The target is the E3 ubiquitin-protein ligase BRE1A, possibly a single domain of it.

Target sequence: GPLGSDEILMEEIKDYKARLTCPCCNMRKKDAVLTKCFHVFCFECVKTRYDTRQRKCPKCNAAFGANDFHRIYIG

Starting nanobody, the binder: EVQLVESGGGQVETGGSLRLSCQASGSLSSFNVDAWFRQRPGKEREFVATIRNRDGLATYGSSVKGRFTISRDNAKSTVYLQMNSLKPEDTAVYYCYAKMKNTESWGQGTQVTVSS

The two are predicted to dock like this:
């Protein structure tokens, strides 16, 4: 049957937390944007990919260079 | 072809507020992302804010954290940038940007000047 009201609230909290969490590492908050594609990850995952020359967006494979990722805050 | 027209720029004193508008010639529902960029004197164009169509996720550059808010009004086909607590460092030409699946559009830019 349908979820109860407490279960629905817990799913909404889980979904909200997933929206803010880096989909690459599943641990750190989203705080970097790739400005070629506007996908968002944690800064560490983007920086590590840049430093190890794996310079493609983890989500869409768009290439990015040194000036194509920036720290951000989610509003 | 989608056209974007910015308005709302001007001169304001430090600590003041301005609201920029970006009117699109077509429906905002066709855009994947709307964004604002700016170009300060002598600097390269820099990211200011984005709003993602799919889920409304708004993101902001570190230099504008807590002071700027991006929003959309689909009925008016307009994207806004509310700029509060303005500083002289915010002086720049501000550009509206829209990204679709395979194309992008830029506005002509609007000047914002923040005086001390």
């Amino acid at each position: 049957g349908p979820l109860g009201s407490d279960e629905i609230l817990m799913e909404e909290i889980k979904d909200y937390k997933a929206r803010l969490t880096c989909p690459c590492c599943n641990m750190r908050k989203k705080d970097a944007v790739l400005t070629k594609c506007f996908h968002v990850f944690c800064f560490e995952c983007v920086k590590t990919r840049y430093d190890t020359r794996q310079r493609k967006c983890p989500k869409c494979n768009a290439a990015f260079g040194a000036n194509d990722f920036h720290r951000i805050y989610i509003g | 072809e989608v056209q974007l027209v910015e308005s709302g720029g001007g001169q304001v004193e430090t600590g003041g507020s301005l609201r920029l508008s970006c009117q699109a010639s077509g429906s905002l529902s066709s855009f994947n992302v709307d964004a604002w960029f700016r170009q300060r004197p002598g600097k390269e164009r820099e990211f200011v804010a984005t709003i993602r169509n799919r889920d409304g996720l708004a993101t902001y550059g570190s230099s504008v954290k807590g002071r700027f808010t991006i929003s959309r009004d689909n009925a008016k086909s307009t994207v806004y940038l509310q700029m509060n607590s303005l500083k002289p460092e915010d002086t720049a030409v501000y550009y509206c940007y829209a990204k679709m699946k395979n194309t992008e559009s830029w506005g002509q830019g609007t000047q914002v000047t923040v005086s001390s």

Every structure and binding outcome here is a computational estimate drawn from predicted interfaces, and none has been measured. Residues are numbered sequentially along each chain.

Q: The binder's A58 sits in CDR2, where its backbone hydrogen-bonds with the backbone of the target's G75. What is the expected binding outcome of A58→N?

A: Probably unchanged binding. The starting nanobody therefore remains the parent sequence, meaning the best design so far. N58 keeps the backbone bond to G75. Elsewhere, the model adds a hydrogen bond from the binder's R52 side chain to the backbone of the target's F38, and one from the backbone of the binder's D55 to the target's R19. A likely reading is that position 58 works mainly through its backbone, which this replacement leaves in place.

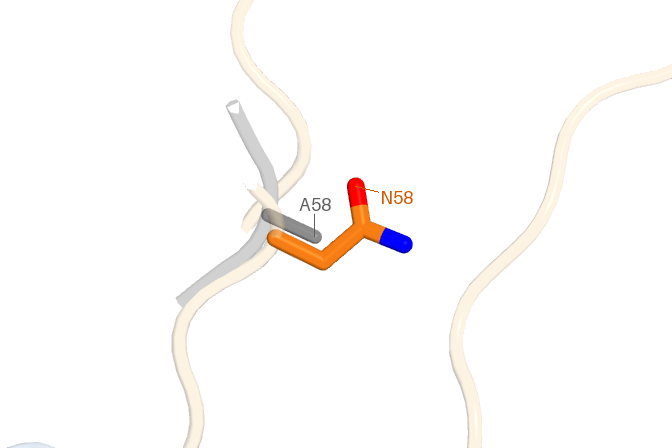
Close-up of A58→N, with the old side chain in gray and the new one in orange; no target residue is close enough to be drawn. In every panel, a dashed line is a polar contact in that particular model; the description keeps to bonds found in a majority of the models.

Q: V33, in the binder's CDR1, rests against the target's F38. Would the V33→N variant hurt the binder's grip on the target?

A: No, binding should hold steady, so the parent sequence is kept. N33 still lies against F38 in the model. The binder's A35 now meets F38 too, Y60 touches the target's Y73, and the backbone of S62 bonds with that of the target's R71. Asparagine is close to valine in size, which may be why the contact survives the switch to a polar side chain.

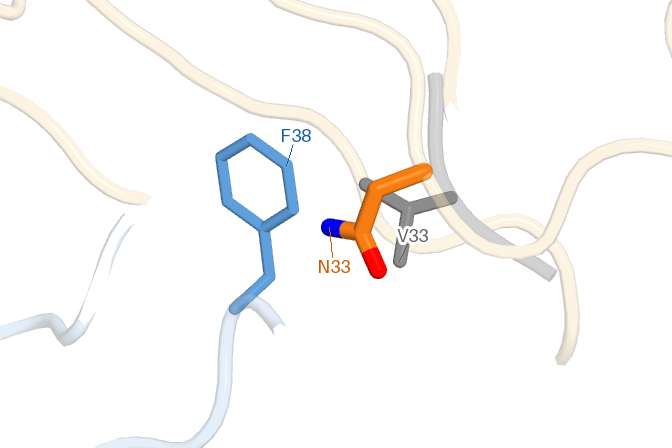
Close-up of V33→N beside the target's F38.

Q: Also in CDR1, A35 makes only marginal contact with the target's F38 in the parent sequence. Is binding gained or reduced with A35→S?

A: Reduced, according to the prediction, and the replacement is dropped. The model no longer places the variant on the target with confidence, so there are no new contacts to read. Serine adds just one hydroxyl, and its polarity may be unwelcome beside an aromatic ring, but that is a tentative explanation for a change this small.

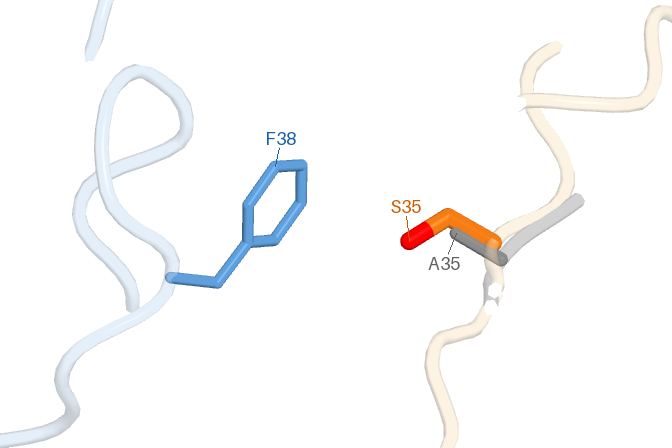
Close-up of A35→S beside the target's F38.

Q: T59, in CDR2, packs against I72 on one of the target's strands. Could you give me your best estimate of whether T59→V strengthens, weakens or preserves binding to the target?

A: Preserves it, by this computed estimate, and the parent sequence stands. V59 packs against I72 just as threonine does, and the binder's S62 gains a backbone-to-backbone hydrogen bond with the target's R71. Valine has nearly threonine's shape without the hydroxyl, so that hydroxyl is probably not essential here.

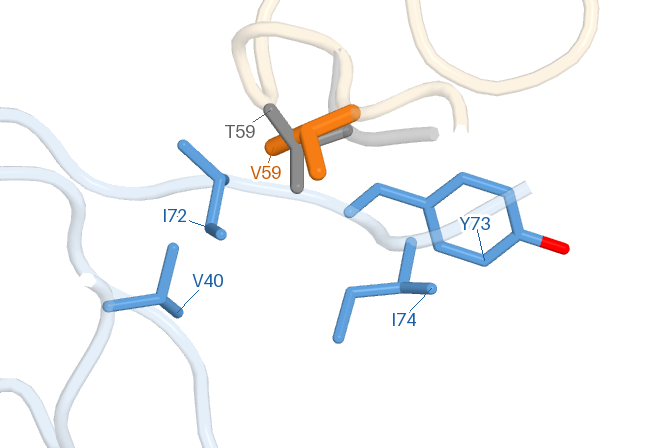
Close-up of T59→V near the target's V40, I72, Y73 and I74.

Q: L57, another CDR2 residue, packs against the target's I74. Following L57→W, how does the binder compare with the parent sequence in its binding to the target?

A: It is predicted to bind comparably, so L57 stays. W57 keeps the contact with I74 and reaches the target's V40 as well. A large aromatic side chain evidently fits in the model, but the extra contact brings no predicted gain, and the contacts don't show why.

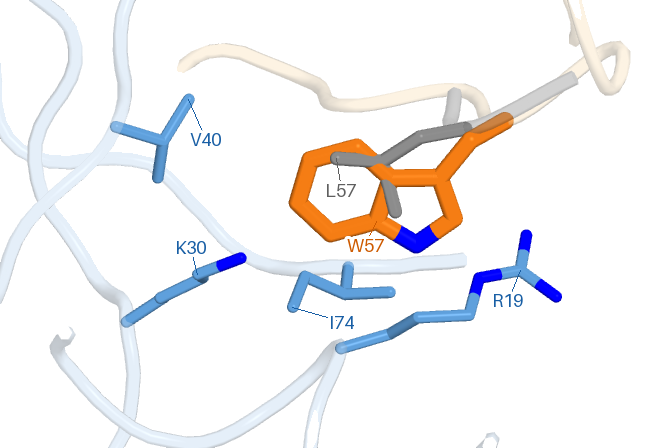
Close-up of L57→W near the target's R19, K30, V40 and I74.

Q: Back at T59, which packs against the target's I72, does T59→N render the binder less effective at binding the target?

A: Yes, less effective, by prediction, and T59 is retained. The variant has no reliable modelled placement, so its contacts can't be listed. Asparagine puts a polar amide where threonine and valine both offer a methyl group to I72. Losing that greasy surface is a plausible reason.

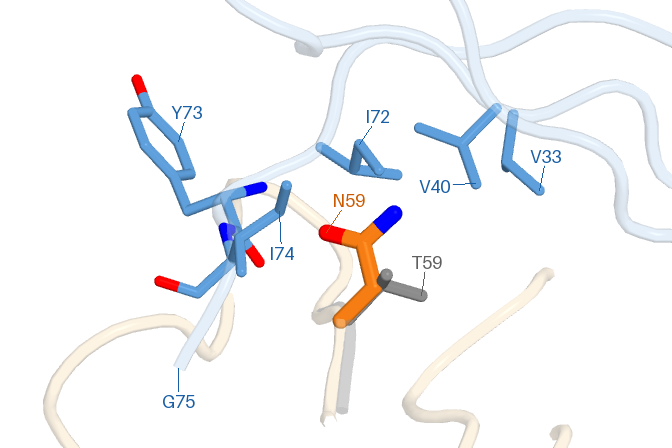
Close-up of T59→N, laid onto the earlier design's pose, near the target's V33, V40, I72, Y73, I74 and G75.

Q: T50, at the start of CDR2, packs against the target's F38. What is the expected binding outcome of T50→I?

A: Probably diminished binding, leaving the parent sequence unchanged. The model cannot settle on a dependable complex for this variant. Isoleucine is greasy and might be expected to suit F38, yet it lacks threonine's polar hydroxyl. Some polarity may be useful at this position, though the contacts can't confirm it.

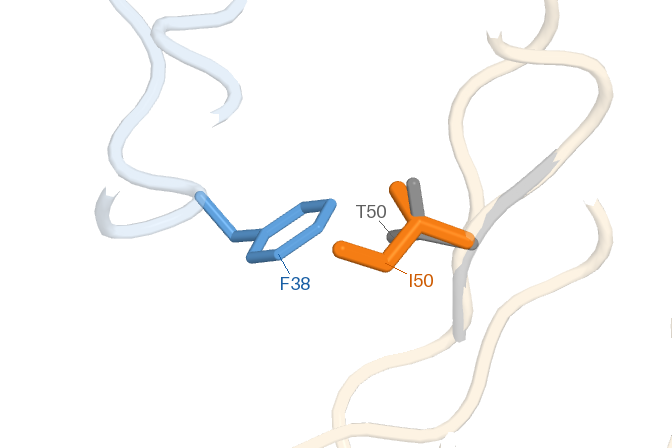
Close-up of T50→I, laid onto the earlier design's pose, beside the target's F38.

Q: Y97 is in CDR3, and its side chain packs against the target's F38. Would the Y97→W variant hurt the binder's grip on the target?

A: Yes, it is expected to weaken binding, so Y97 remains. No trustworthy arrangement of the complex emerges, and the fate of the F38 contact is unknown. Tryptophan is also aromatic but bulkier than tyrosine, so size may be the problem.

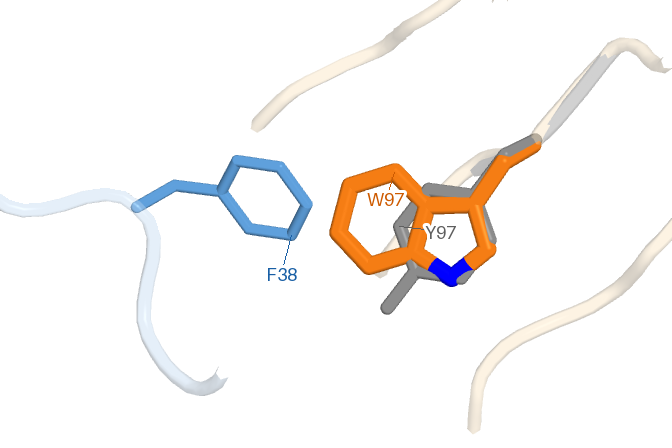
Close-up of Y97→W, laid onto the earlier design's pose, beside the target's F38.

Q: Same position, much smaller side chain: Y97, which packs against the target's F38, becomes valine. Is binding gained or reduced with Y97→V?

A: Reduced, in the model's estimate, and the parent sequence keeps its tyrosine. Here too the predicted complex is too uncertain to yield contacts. Valine is hydrophobic but has no ring and covers less surface, which probably makes it a poor substitute against F38.

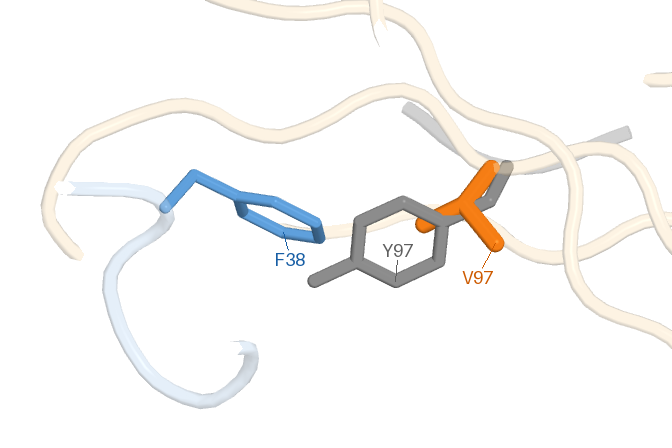
Close-up of Y97→V beside the target's F38.

Q: L57 packs against the target's I74. Could you give me your best estimate of whether L57→D strengthens, weakens or preserves binding to the target?

A: Weakens, by this computed estimate, so the replacement is not kept. The variant lacks a confident predicted placement. Aspartate is small and negatively charged, whereas I74 is hydrophobic, so the likely cost is a greasy contact exchanged for a charge with no suitable partner in I74.

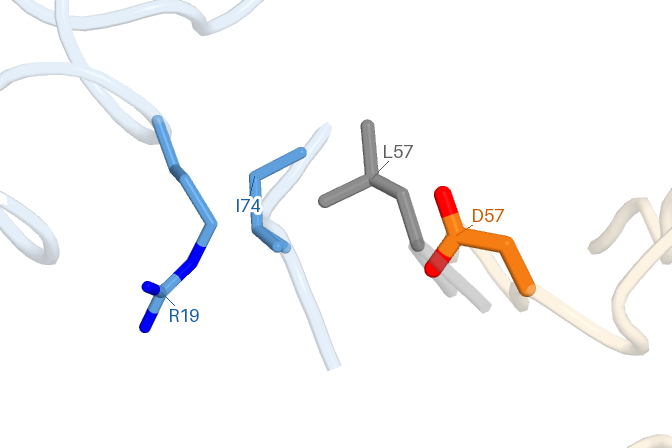
Close-up of L57→D near the target's R19 and I74.

Q: K99, in CDR3, lies against the target's F38. Following K99→W, how does the binder compare with the parent sequence in its binding to the target?

A: It is predicted to bind worse, and K99 is kept. The model offers no firm complex to inspect. Tryptophan could in principle stack on an aromatic neighbor, but it is bulky and rigid where lysine is long, flexible and charged. That difference may matter here.

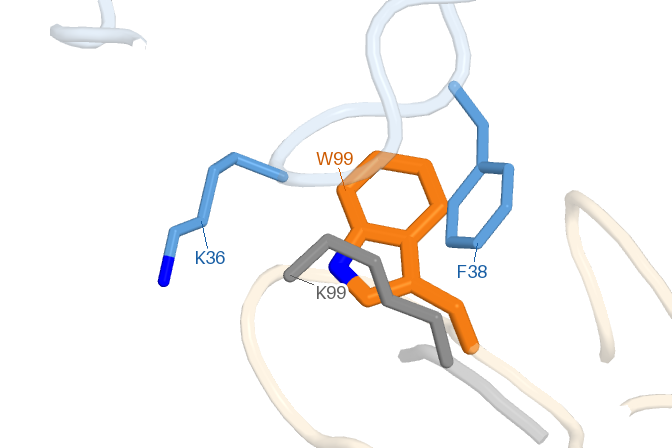
Close-up of K99→W near the target's K36 and F38.

Q: Y97 packs against the target's F38, and phenylalanine differs from it only by lacking the hydroxyl. Does Y97→F render the binder less effective at binding the target?

A: No; it is predicted to be equally effective, and the parent sequence carries on with Y97. F97 packs against F38 as tyrosine does. The ring therefore seems to matter more than the hydroxyl at this position.

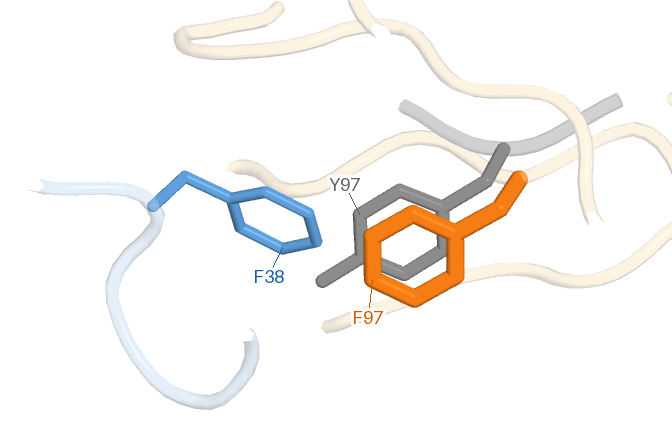
Close-up of Y97→F beside the target's F38.

Q: Histidine also has a ring, though a smaller and more polar one. With Y97 packing against the target's F38, what is the expected binding outcome of Y97→H?

A: Probably diminished binding, so the tyrosine stays. The contacts of H97 can't be read, because the model is unsure how the complex fits together. A likely reason is that histidine's small, polar ring covers F38 less well than the larger ring of tyrosine or phenylalanine.

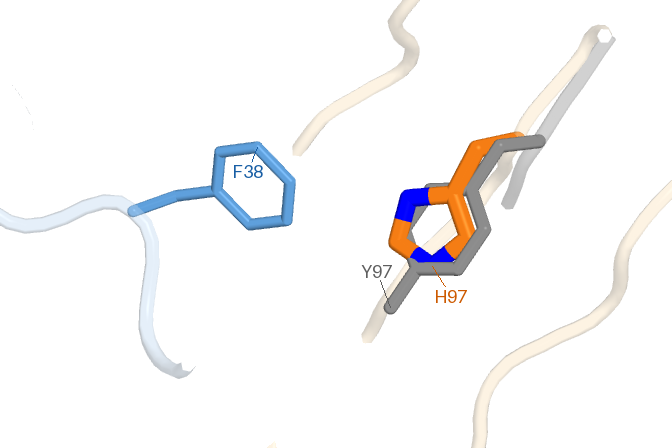
Close-up of Y97→H beside the target's F38.

Q: A35 only grazes the target's F38 in the parent sequence. Would the A35→K variant hurt the binder's grip on the target?

A: Yes, it is predicted to weaken binding, and A35 remains. The variant yields no well-supported complex. Lysine brings both length and a positive charge to a spot that holds a single methyl group, and either could be disruptive.

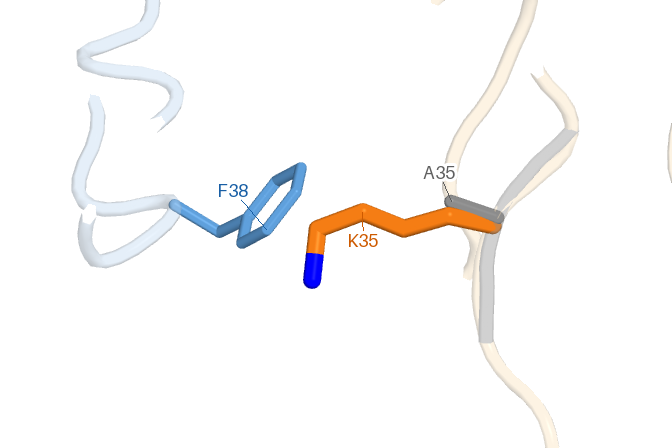
Close-up of A35→K, laid onto the earlier design's pose, beside the target's F38.

Q: K99 lies against the target's F38, and glycine would remove its side chain altogether. Is binding gained or reduced with K99→G?

A: Reduced, by prediction, so the lysine is kept. Once more the complex can't be placed with any certainty. Glycine has nothing to lay against F38 and also makes the loop more flexible, so the lost side chain is a reasonable suspect.

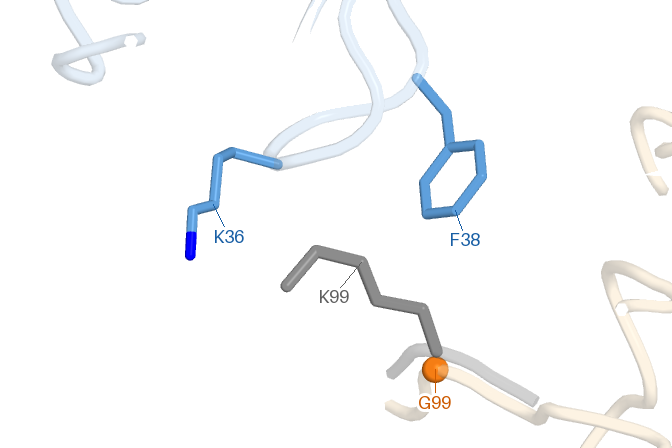
Close-up of K99→G, laid onto the earlier design's pose, near the target's K36 and F38.

Q: T50 packs against the target's F38. Could you give me your best estimate of whether T50→H strengthens, weakens or preserves binding to the target?

A: Strengthens, by this computed estimate. H50 is carried forward in a new parent sequence. It packs against F38, and the binder's A35 now does so too. Histidine combines an aromatic ring with polarity, which may suit F38 better than threonine's small side chain.

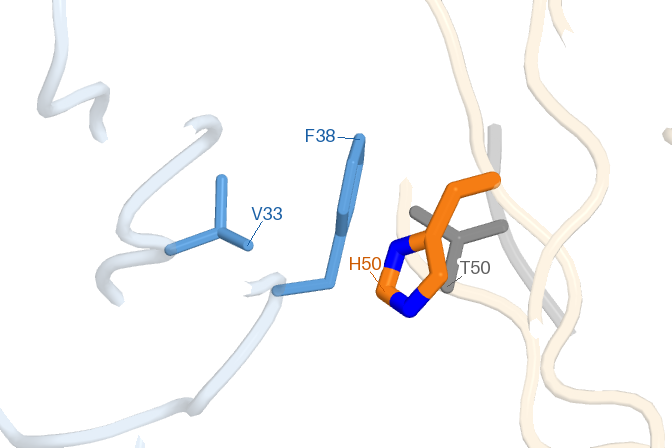
Close-up of T50→H near the target's V33 and F38.

Q: R54 is in CDR2 but has no steady contact with the target. Following R54→S, how does the binder compare with the parent sequence, now carrying H50, in its binding to the target?

A: It is expected to bind comparably, so R54 stays. S54 has no steady target contact either. Removing a long, charged side chain probably costs little when that side chain isn't engaged.

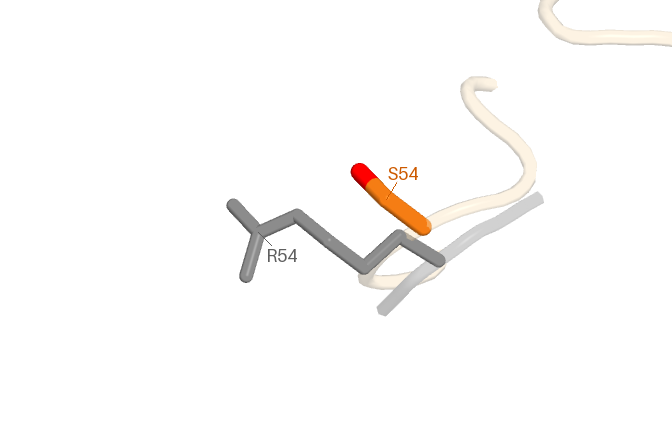
Close-up of R54→S, with no target residue close enough to be drawn.

Q: A58 contributes a backbone-to-backbone hydrogen bond with the target's G75. Does A58→M, added to H50, render the binder less effective at binding the target?

A: No, more effective, according to the prediction. M58 joins H50 in the parent sequence. The bond with G75 is still there, but no new contact is listed for the methionine side chain, so the contacts don't explain the gain.

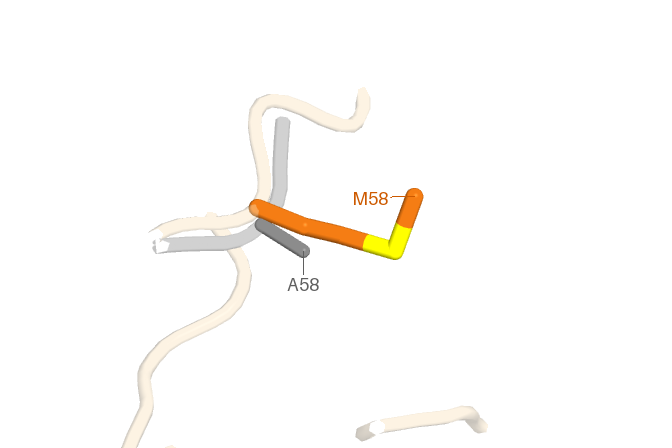
Close-up of A58→M, with no target residue close enough to be drawn.

Q: L57 packs against the target's I74. With H50 and M58 in place, what is the expected binding outcome of L57→F?

A: Probably improved binding, so F57 is carried forward as well. It packs against I74, as leucine does. The contact is the same in kind, but phenylalanine's flat aromatic ring may cover the isoleucine more fully.

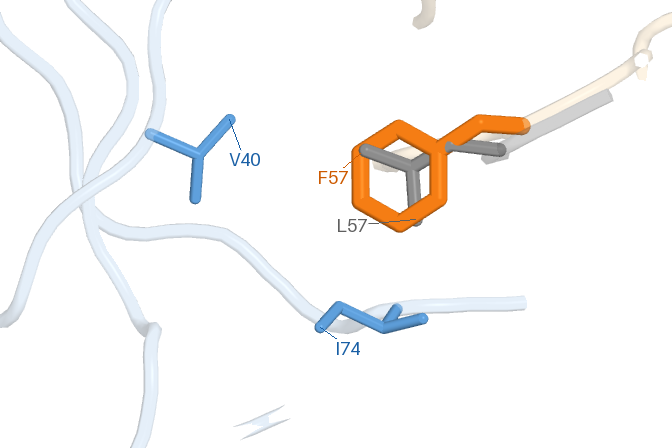
Close-up of L57→F near the target's V40 and I74.

The best design overall combines T50→H + A58→M + L57→F, and it is predicted to bind far better than the starting nanobody, with moderate confidence in the modelled interface.

Final design: EVQLVESGGGQVETGGSLRLSCQASGSLSSFNVDAWFRQRPGKEREFVAHIRNRDGFMTYGSSVKGRFTISRDNAKSTVYLQMNSLKPEDTAVYYCYAKMKNTESWGQGTQVTVSS

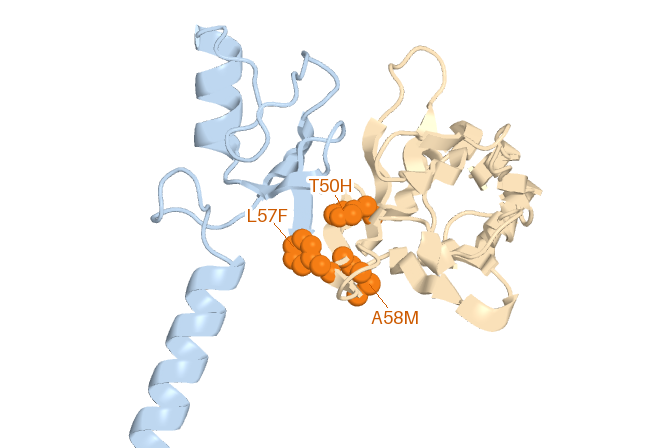
The whole final complex, with the target in pale blue, the binder in pale orange and the side chains that differ from the start as orange spheres.

What does this target want from a binder? The predictions favor a surface built around F38, with V33, A35, F37, H50, Y97 and K99 of the binder all gathered on it. Position 97 wants a phenyl-type ring: tyrosine and phenylalanine hold, while tryptophan, valine and histidine lose. Position 99 favors lysine over tryptophan or glycine. Position 50 favors histidine over threonine, and isoleucine is best avoided. Position 35 should stay alanine, since serine and lysine both fare worse, whereas position 33 accepts valine or asparagine.

Along the target's edge, position 57 needs a hydrophobic side chain for I74. Phenylalanine has the best support, though it was tried alongside H50 and M58, while tryptophan was tried without them. Aspartate is to be avoided. Position 59 needs a small side chain with a methyl group for I72, so threonine or valine, not asparagine. Position 58 keeps its backbone bond with G75 whether it is alanine, asparagine or methionine; methionine is favored, for reasons the contacts leave open. Around these, the binder's F47 covers the target's V33, T35, H70 and I72, while the backbones of Y60 and S62 bond with those of Y73 and R71. Neither F47, Y60 nor S62 was varied, so their importance is inferred from contacts alone.